Interviewer: The target is a carrier domain-containing protein from Kutzneria, and the binder is an antibody Fv.

The target sequence is MSSISEQTYQELASVILQCGGITVSIHRLSHRGTTFADIGVDSLGMLAVVRELEHRRRVDLGATAAQDCRTPHQLMSRLCEACDGEV

The starting antibody is VH: QVQLVQSGAEVKKPGASVKVSCKASGYTFTAYIINWVRQATGQGLEWMGGMDPADGETGYAQKFQGRVTMTTNTAISTAYMELSSLRSEDTAVYYCVRIGYFEVNGEDTYALDPWGQGTLVTVSS VL: QSVLTQPPSASGTPGQRVTISCSGSSSKFANYPVSWYQQLPGTAPKLLIYSNDERFSGVPDRFSGSKSGTSASLAIGGLQSEDEADYYCAATDNSLLPTWVFGGGTRLTVL

Predicted starting complex, target first:
Amino acid sequence: MSSISEQTYQELASVILQCGGITVSIHRLSHRGTTFADIGVDSLGMLAVVRELEHRRRVDLGATAAQDCRTPHQLMSRLCEACDGEV
Amino acid sequence: QVQLVQSGAEVKKPGASVKVSCKASGYTFTAYIINWVRQATGQGLEWMGGMDPADGETGYAQKFQGRVTMTTNTAISTAYMELSSLRSEDTAVYYCVRIGYFEVNGEDTYALDPWGQGTLVTVSS
Amino acid sequence: QSVLTQPPSASGTPGQRVTISCSGSSSKFANYPVSWYQQLPGTAPKLLIYSNDERFSGVPDRFSGSKSGTSASLAIGGLQSEDEADYYCAATDNSLLPTWVFGGGTRLTVL
Repeated sequence: MSSISEQTYQELASVILQCGGITVSIHRLSHRGTTFADIGVDSLGMLAVVRELEHRRRVDLGATAAQDCRTPHQLMSRLCEACDGEV
Repeated sequence: QVQLVQSGAEVKKPGASVKVSCKASGYTFTAYIINWVRQATGQGLEWMGGMDPADGETGYAQKFQGRVTMTTNTAISTAYMELSSLRSEDTAVYYCVRIGYFEVNGEDTYALDPWGQGTLVTVSS
Repeated sequence: QSVLTQPPSASGTPGQRVTISCSGSSSKFANYPVSWYQQLPGTAPKLLIYSNDERFSGVPDRFSGSKSGTSASLAIGGLQSEDEADYYCAATDNSLLPTWVFGGGTRLTVL
């Protein structure tokens, strides 16, 4: 059973702000219906977000992560699995 | 410590407006939705609406549509609720409350935490 | 607006177990997580139970929650005089800007 911590969503919100200048609540990020497009993160923004998360966590999310992960939940799940963050 | 601290009690006449403030501390203000809930003396809790400080979106209970306005000043981490055209039945304690995020069994869940201390608004002639 | 139904009052003696029910009229509430709040006299409500049965930090284990279908329950075992308070259930929808509904509240008296 995997879950995504409050701190992980807080980090994603921070990365989105840093990379794209976009302020978003963790409530919106954690909502399963939210896409990165809804937030205003385009394909270049996704590359920046993925790269920054890889840097902070010292992990490899895969060459296609920015394309594969359309939602914050998908990206955070992939991040948690890469970090052995499954609980 | 996560806290919500509200402005002091107000006494108003029918037809006036009231604006209650709610200052947040101990967390990133734009990360969480703020709700407003009221409670008339000896009565239950009544949800009035909510506001996402990150993008300014609001949602109001149908009963208060047209009379309530919820705003924020993110620079000072403060939420506001303004209720207009006051009547005697608007006499109540008004609470601000944050929607907290919790994770349970792979599911995201939400609950109301913390609550402000409440602001008594009395409407009398 | 939908309201969750609670009994208006409940009572027990110290050491006993009391339950407080909370039921919704809509089948949609079968899928909505329920939270419970305690309001001591003269104070703001505070969170007891979230996600149907999870105790909030610092809440004694004699408080427990459950949910089945559109009905939820708060149980208080080993009843103590300080448990005398009003208790509210609440539910929220699964929307981007959630709406909330409260039960009418239950006044618990410890005899």

Where do they meet?

Designer: The antibody covers the target's stretch from Thr23 to Arg32 and the neighbouring helix bearing Glu6, Tyr9 and Gln10. Antibody residues take H: or L: for the heavy or light chain, numbered sequentially along each, and target residues have no prefix. Every structure and binding effect here is computed, not measured.

Interviewer: What happens with H:Thr30 to Asp?

Designer: The threonine rests against Thr23. With aspartate, predicted binding is much weaker, so the starting antibody remains the parent sequence. No reliable bound arrangement emerges, but a charge may be costly at this uncharged contact.

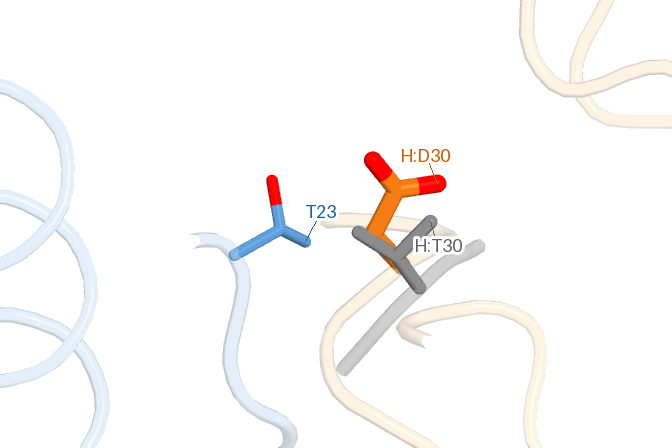
H:Thr30 to Asp is shown beside Thr23, with the old side chain gray, the new one orange and the target blue. Each close-up shows one of several predicted models, with close polar atoms joined by dashes; the text goes by what most predictions agree on, which may be fewer bonds.

Interviewer: How about H:Ala31 to Leu with H:Asn105 to Trp?

Designer: The alanine hydrogen-bonds to Ile26, backbone to backbone, while the asparagine has no steady contact. The pair is predicted to boost binding greatly, and this design becomes the parent sequence. Leucine keeps the backbone bond and lies against Gln10 and Ile26, while tryptophan finds no lasting partner. The added nonpolar contact is a plausible cause, though neither substitution is tested alone.

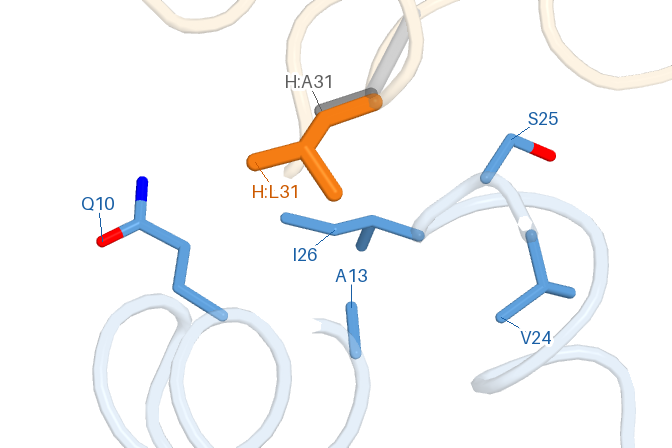
H:Ala31 to Leu is shown with Gln10, Ala13 and Ile26.

Interviewer: And H:Tyr32 to Arg?

Designer: The tyrosine hydrogen-bonds to Glu6 and Gln10 and leans on Ile26. Arginine is predicted to be very harmful, and the complex becomes uncertain. Although it could in principle pair with Glu6, its flexible chain probably cannot replace a rigid ring that covers Ile26 while positioning a hydroxyl.

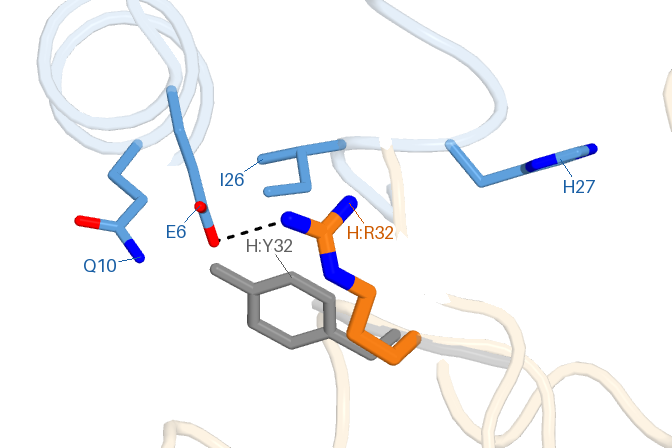
H:Tyr32 to Arg is shown with Glu6, Gln10, Ile26 and His27.

Interviewer: In the light chain, what does L:Leu96 to Ile do?

Designer: The leucine touches Arg28 and His31, and its backbone hydrogen-bonds to His27. Predicted binding is about the same, so the parent sequence stays. Isoleucine lacks the backbone bond but meets the same side chains, suggesting that the branching pattern matters little.

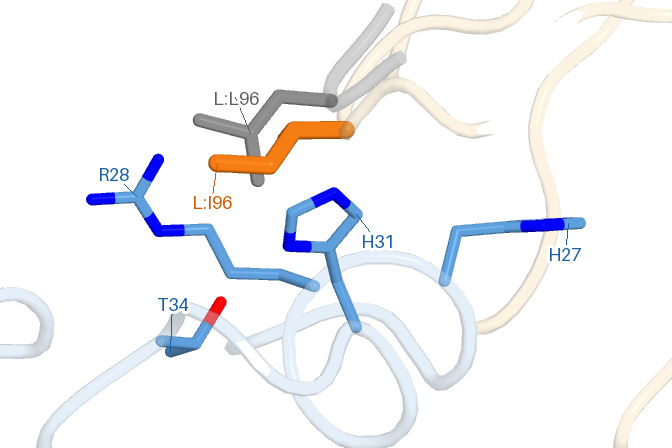
L:Leu96 to Ile appears with His27, Arg28, His31 and Thr34.

Interviewer: What about L:Leu96 to Met?

Designer: Replacing that same leucine beside Arg28 and His31 is predicted to be harmless, with no gain to carry forward. Methionine contacts His31 and Thr34 instead. This spot seems to accept several nonpolar shapes of similar size.

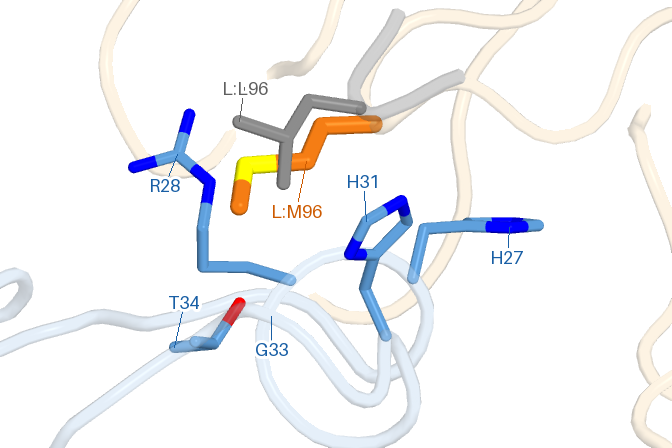
L:Leu96 to Met appears with Arg28, His31 and Thr34.

Interviewer: Suppose H:Tyr32 to Asn comes with H:Glu103 to Trp.

Designer: The tyrosine engages Glu6, Gln10 and Ile26, while the glutamate hydrogen-bonds to Ser3 and touches Ser5. This design is predicted to diminish binding sharply, and its contacts cannot be trusted. Asparagine may be too short to do the tyrosine's job, but the bulky tryptophan could also contribute.

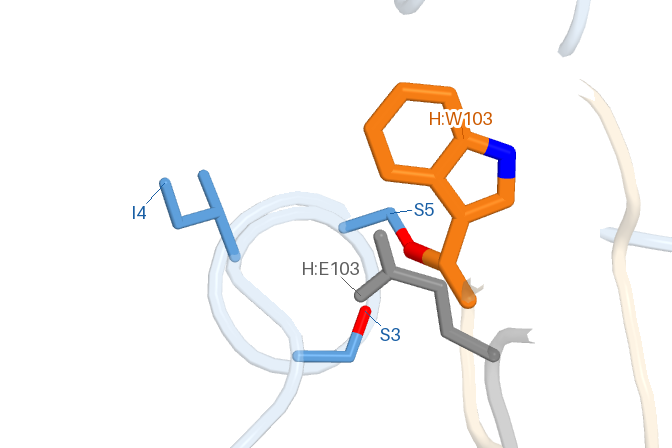
H:Glu103 to Trp is drawn near Ser3, Ile4 and Ser5.

Interviewer: And H:Tyr32 to Glu on its own?

Designer: Again the ring beside Glu6, Gln10 and Ile26 goes. Predicted binding is far weaker, with no dependable placement. Repulsion from Glu6 is possible, but positive arginine also fares badly, so loss of the tyrosine is the simpler explanation.

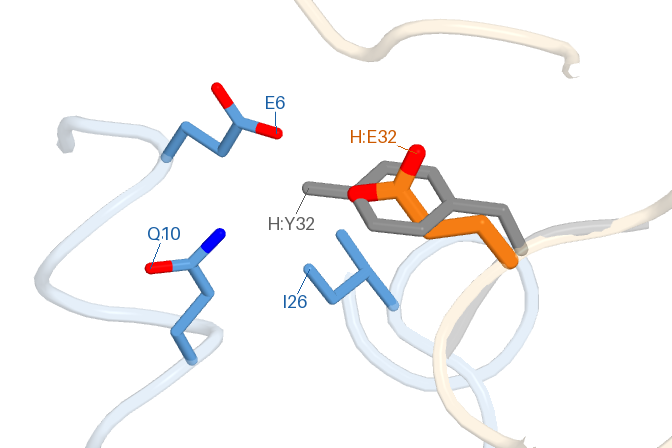
H:Tyr32 to Glu is drawn near Glu6, Gln10 and Ile26.

Interviewer: What comes of H:Glu103 to Tyr?

Designer: The glutamate bonds to Ser3 and sits against Ser3 and Ser5. Tyrosine is predicted to be helpful and joins the parent sequence. It trades those contacts for one with Ile4. A ring may suit this uncharged segment better than a carboxylate, which is costly to draw out of water.

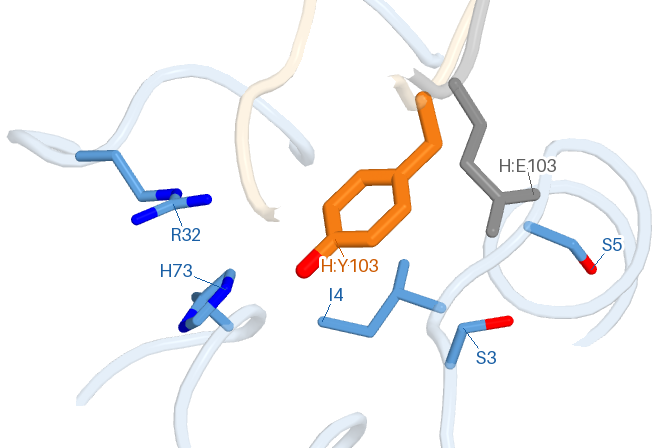
H:Glu103 to Tyr is shown with Ser3, Ile4, Ser5, Arg32 and His73.

Interviewer: How does L:Asn94 to Phe fare?

Designer: The asparagine hydrogen-bonds to His31 through its backbone. Predicted binding is weaker with phenylalanine, so asparagine stays. The backbone bond survives, but H:Leu31 no longer nestles against Ile26, nor H:Asp108 against Ser30. The larger side chain may shift how the antibody sits.

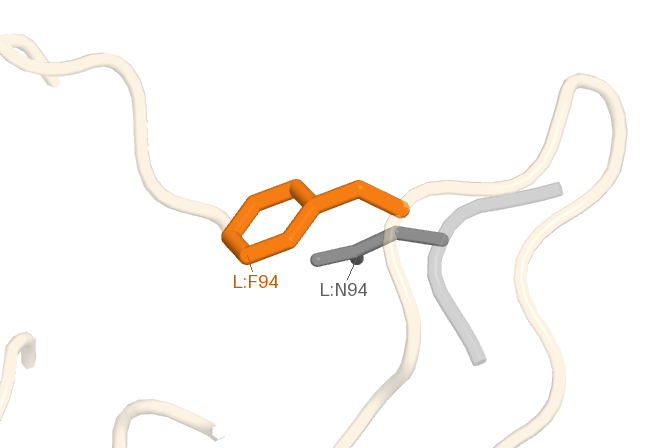
L:Asn94 to Phe is shown with no target residue close enough to draw.

Interviewer: What about H:Ala54 to Asn plus L:Leu96 to Ser?

Designer: The alanine fits against Thr23, Val24 and Ser25, and the leucine meets His27, Arg28 and His31. Together the substitutions are predicted to be very harmful, leaving the bound geometry unclear. Asparagine might crowd a snug spot, or serine might give up useful nonpolar surface, and the effects cannot be separated.

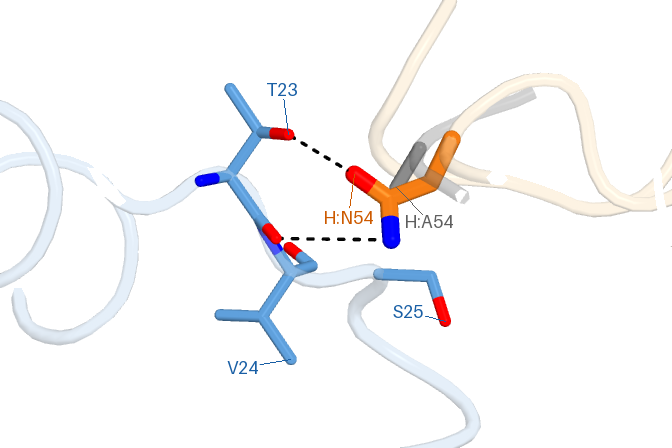
H:Ala54 to Asn appears beside Thr23, Val24 and Ser25.

Interviewer: And H:Leu31 to Thr with H:Tyr103 to His?

Designer: The leucine contacts Gln10 and Ile26, and the tyrosine contacts Ile4. Here predicted binding is much weaker. Threonine retains Ile26, including the backbone bond, but loses Gln10. Histidine touches Ser5 instead of Ile4, and H:Asp108 comes away from Ser30. Both replacements are smaller and more polar, so either may cover the target less well.

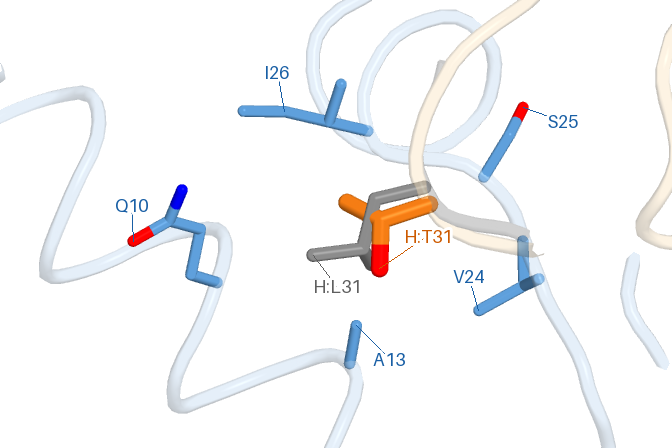
H:Leu31 to Thr appears with Gln10, Ala13 and Ile26.

Interviewer: What if H:Leu31 to Trp accompanies H:Tyr32 to Lys?

Designer: These neighbours share Gln10 and Ile26, and the tyrosine also bonds to Glu6. Changing both is predicted to diminish binding severely, with no clear structure to inspect. That fits the other designs lacking this tyrosine, so it says little about tryptophan itself.

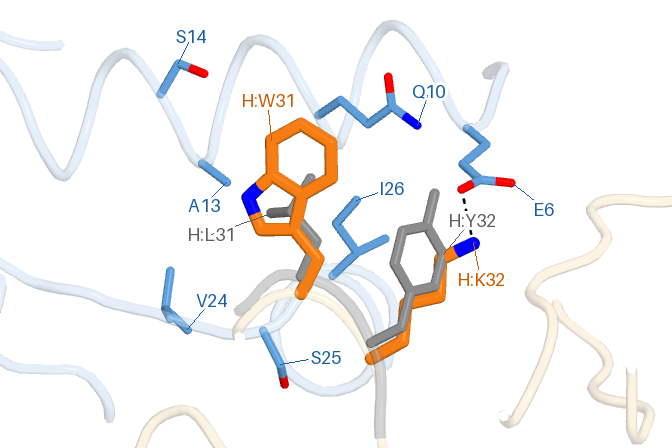
H:Leu31 to Trp and H:Tyr32 to Lys are shown with Glu6, Gln10 and Ile26.

Interviewer: How about H:Leu31 to Asp with H:Tyr103 to Trp?

Designer: In the parent sequence, leucine covers Gln10 and Ile26 while tyrosine meets Ile4. Predicted binding is far weaker for this design, and its position on the target is unresolved. A charge next to Ile26 could be unfavorable, though tryptophan may also be too large at H:103.

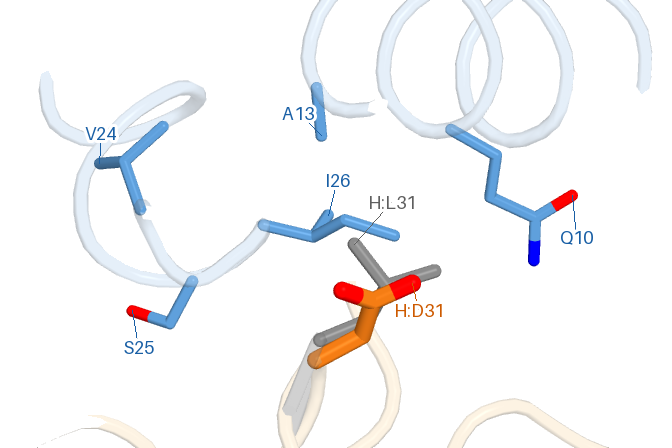
H:Leu31 to Asp is drawn with Gln10, Ala13 and Ile26.

Interviewer: What do H:Ile33 to Ser and L:Asn94 to Asp do together?

Designer: The isoleucine touches His27, and the asparagine's backbone bonds to His31. Predicted binding is essentially unchanged, and neither substitution is kept. Serine has no steady contact, aspartate preserves the backbone bond, and H:Asp108 gains a hydrogen bond to His73. The loss and gain may offset each other.

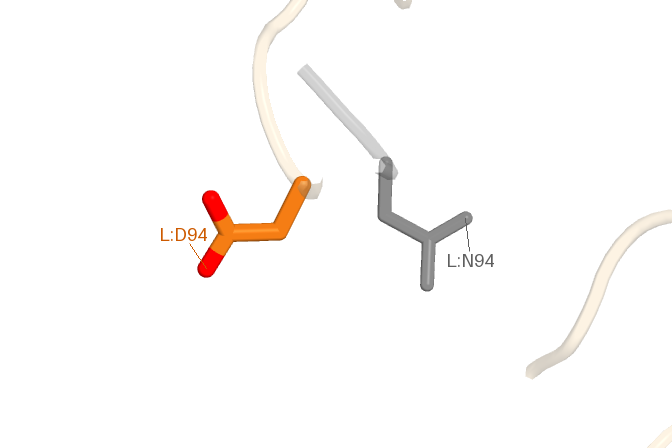
L:Asn94 to Asp is shown with no target residue within drawing range.

Interviewer: And H:Tyr101 to Phe with H:Asp108 to Ser?

Designer: The tyrosine lies across Glu6, Tyr9, Ile26 and Ser30, while the aspartate touches Ser30 and forms a salt bridge with Arg32. The pair is predicted to be neutral, so the parent sequence stands. Phenylalanine keeps the ring's contacts, serine only grazes Ser30, and H:Tyr103 picks up Tyr9. The hydroxyl and salt bridge look dispensable, unless that new contact compensates.

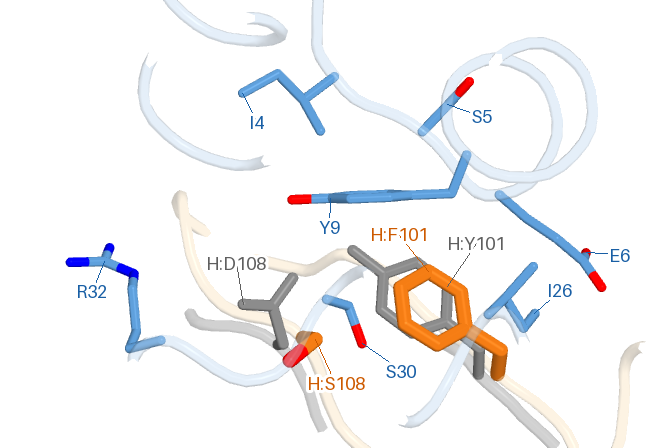
H:Tyr101 to Phe and H:Asp108 to Ser appear with Glu6, Tyr9, Ile26, Ser30 and Arg32.

Interviewer: What about H:Ile33 to Tyr with H:Trp105 to Asn?

Designer: The isoleucine rests on His27, and the tryptophan has no stable partner. Predicted binding is stronger, making this design the parent sequence. Tyrosine lies against His27 and adds a backbone hydrogen bond to it, while H:Asp108 bonds to His73. The restored asparagine makes no steady contact. A better fit around His27 seems likely, though the tyrosine's effect is not isolated.

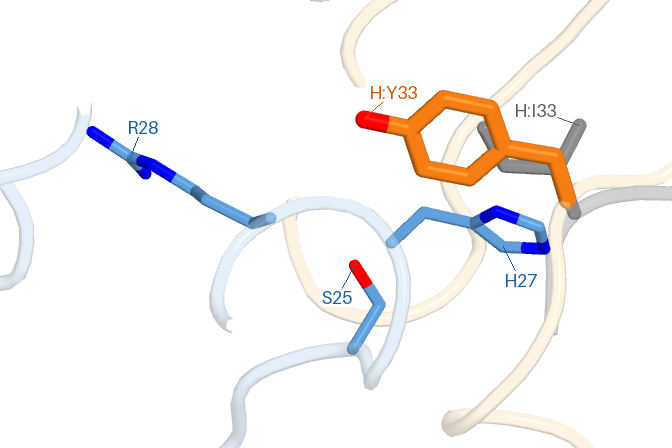
H:Ile33 to Tyr is drawn with Ser25, His27 and Arg28.

Interviewer: How does H:Gly100 to Ser with L:Leu96 to Asn fare?

Designer: The glycine just brushes His27, and the leucine contacts Arg28 and His31. This combination is predicted to diminish binding and is dropped. Serine still only skims His27, while asparagine keeps His31 but loses Arg28. A polar residue may serve poorly at L:96, or the heavy-chain loop may need glycine's flexibility.

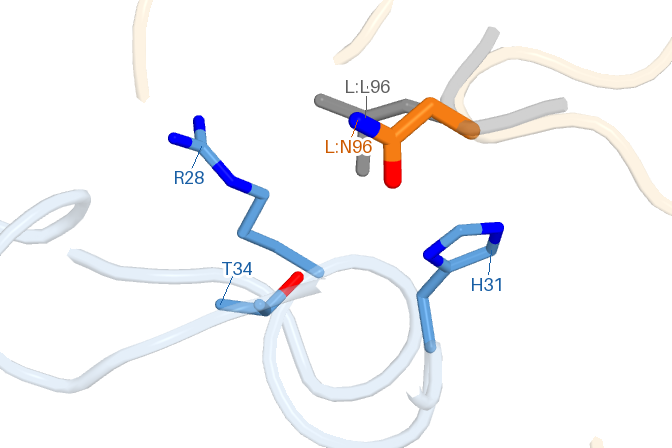
L:Leu96 to Asn is drawn with Arg28, His31 and Thr34.

Interviewer: Which design comes out best overall?

Designer: The one carrying H:Ala31 to Leu, H:Ile33 to Tyr and H:Glu103 to Tyr. Its predicted binding is much stronger than the starting antibody's, and its interface is modelled with confidence.

Its sequence is VH: QVQLVQSGAEVKKPGASVKVSCKASGYTFTLYYINWVRQATGQGLEWMGGMDPADGETGYAQKFQGRVTMTTNTAISTAYMELSSLRSEDTAVYYCVRIGYFYVNGEDTYALDPWGQGTLVTVSS VL: QSVLTQPPSASGTPGQRVTISCSGSSSKFANYPVSWYQQLPGTAPKLLIYSNDERFSGVPDRFSGSKSGTSASLAIGGLQSEDEADYYCAATDNSLLPTWVFGGGTRLTVL

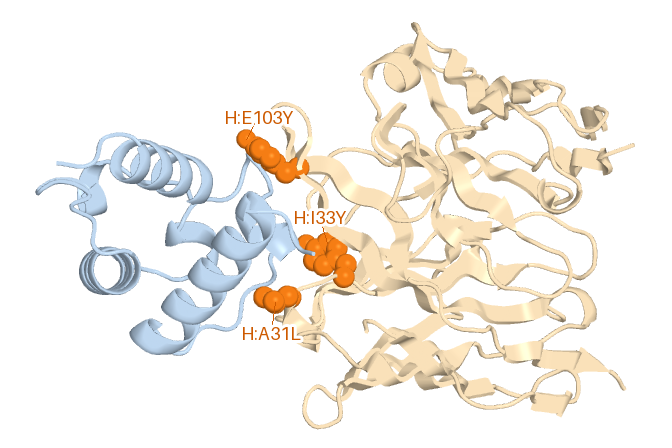
The final complex shows the target in pale blue, the antibody in pale orange and the side chains that differ from the start as orange spheres.

Interviewer: So what does this target want from a binder?

Designer: The predictions favor nonpolar and aromatic side chains around Ile26 and His27. H:Tyr32 has the clearest support, covering Ile26 while bonding to Glu6 and Gln10. Leucine at H:31 and tyrosine at H:33 flank it, though their evidence comes from paired substitutions. Tyrosine is preferred to glutamate at H:103, either tyrosine or phenylalanine serves at H:101, and L:96 accepts leucine, isoleucine or methionine. H:Asp52, H:Asp55 and H:Tyr110 make polar contacts with Ser25, Arg28 and Ser30 respectively, but their importance is untested.

The predictions disfavor replacing H:Tyr32, or placing aspartate at H:30 or phenylalanine at L:94. Less certainly, they argue against small polar residues at H:31 or L:96, tryptophan at H:103, and enlarging H:Ala54 or H:Gly100.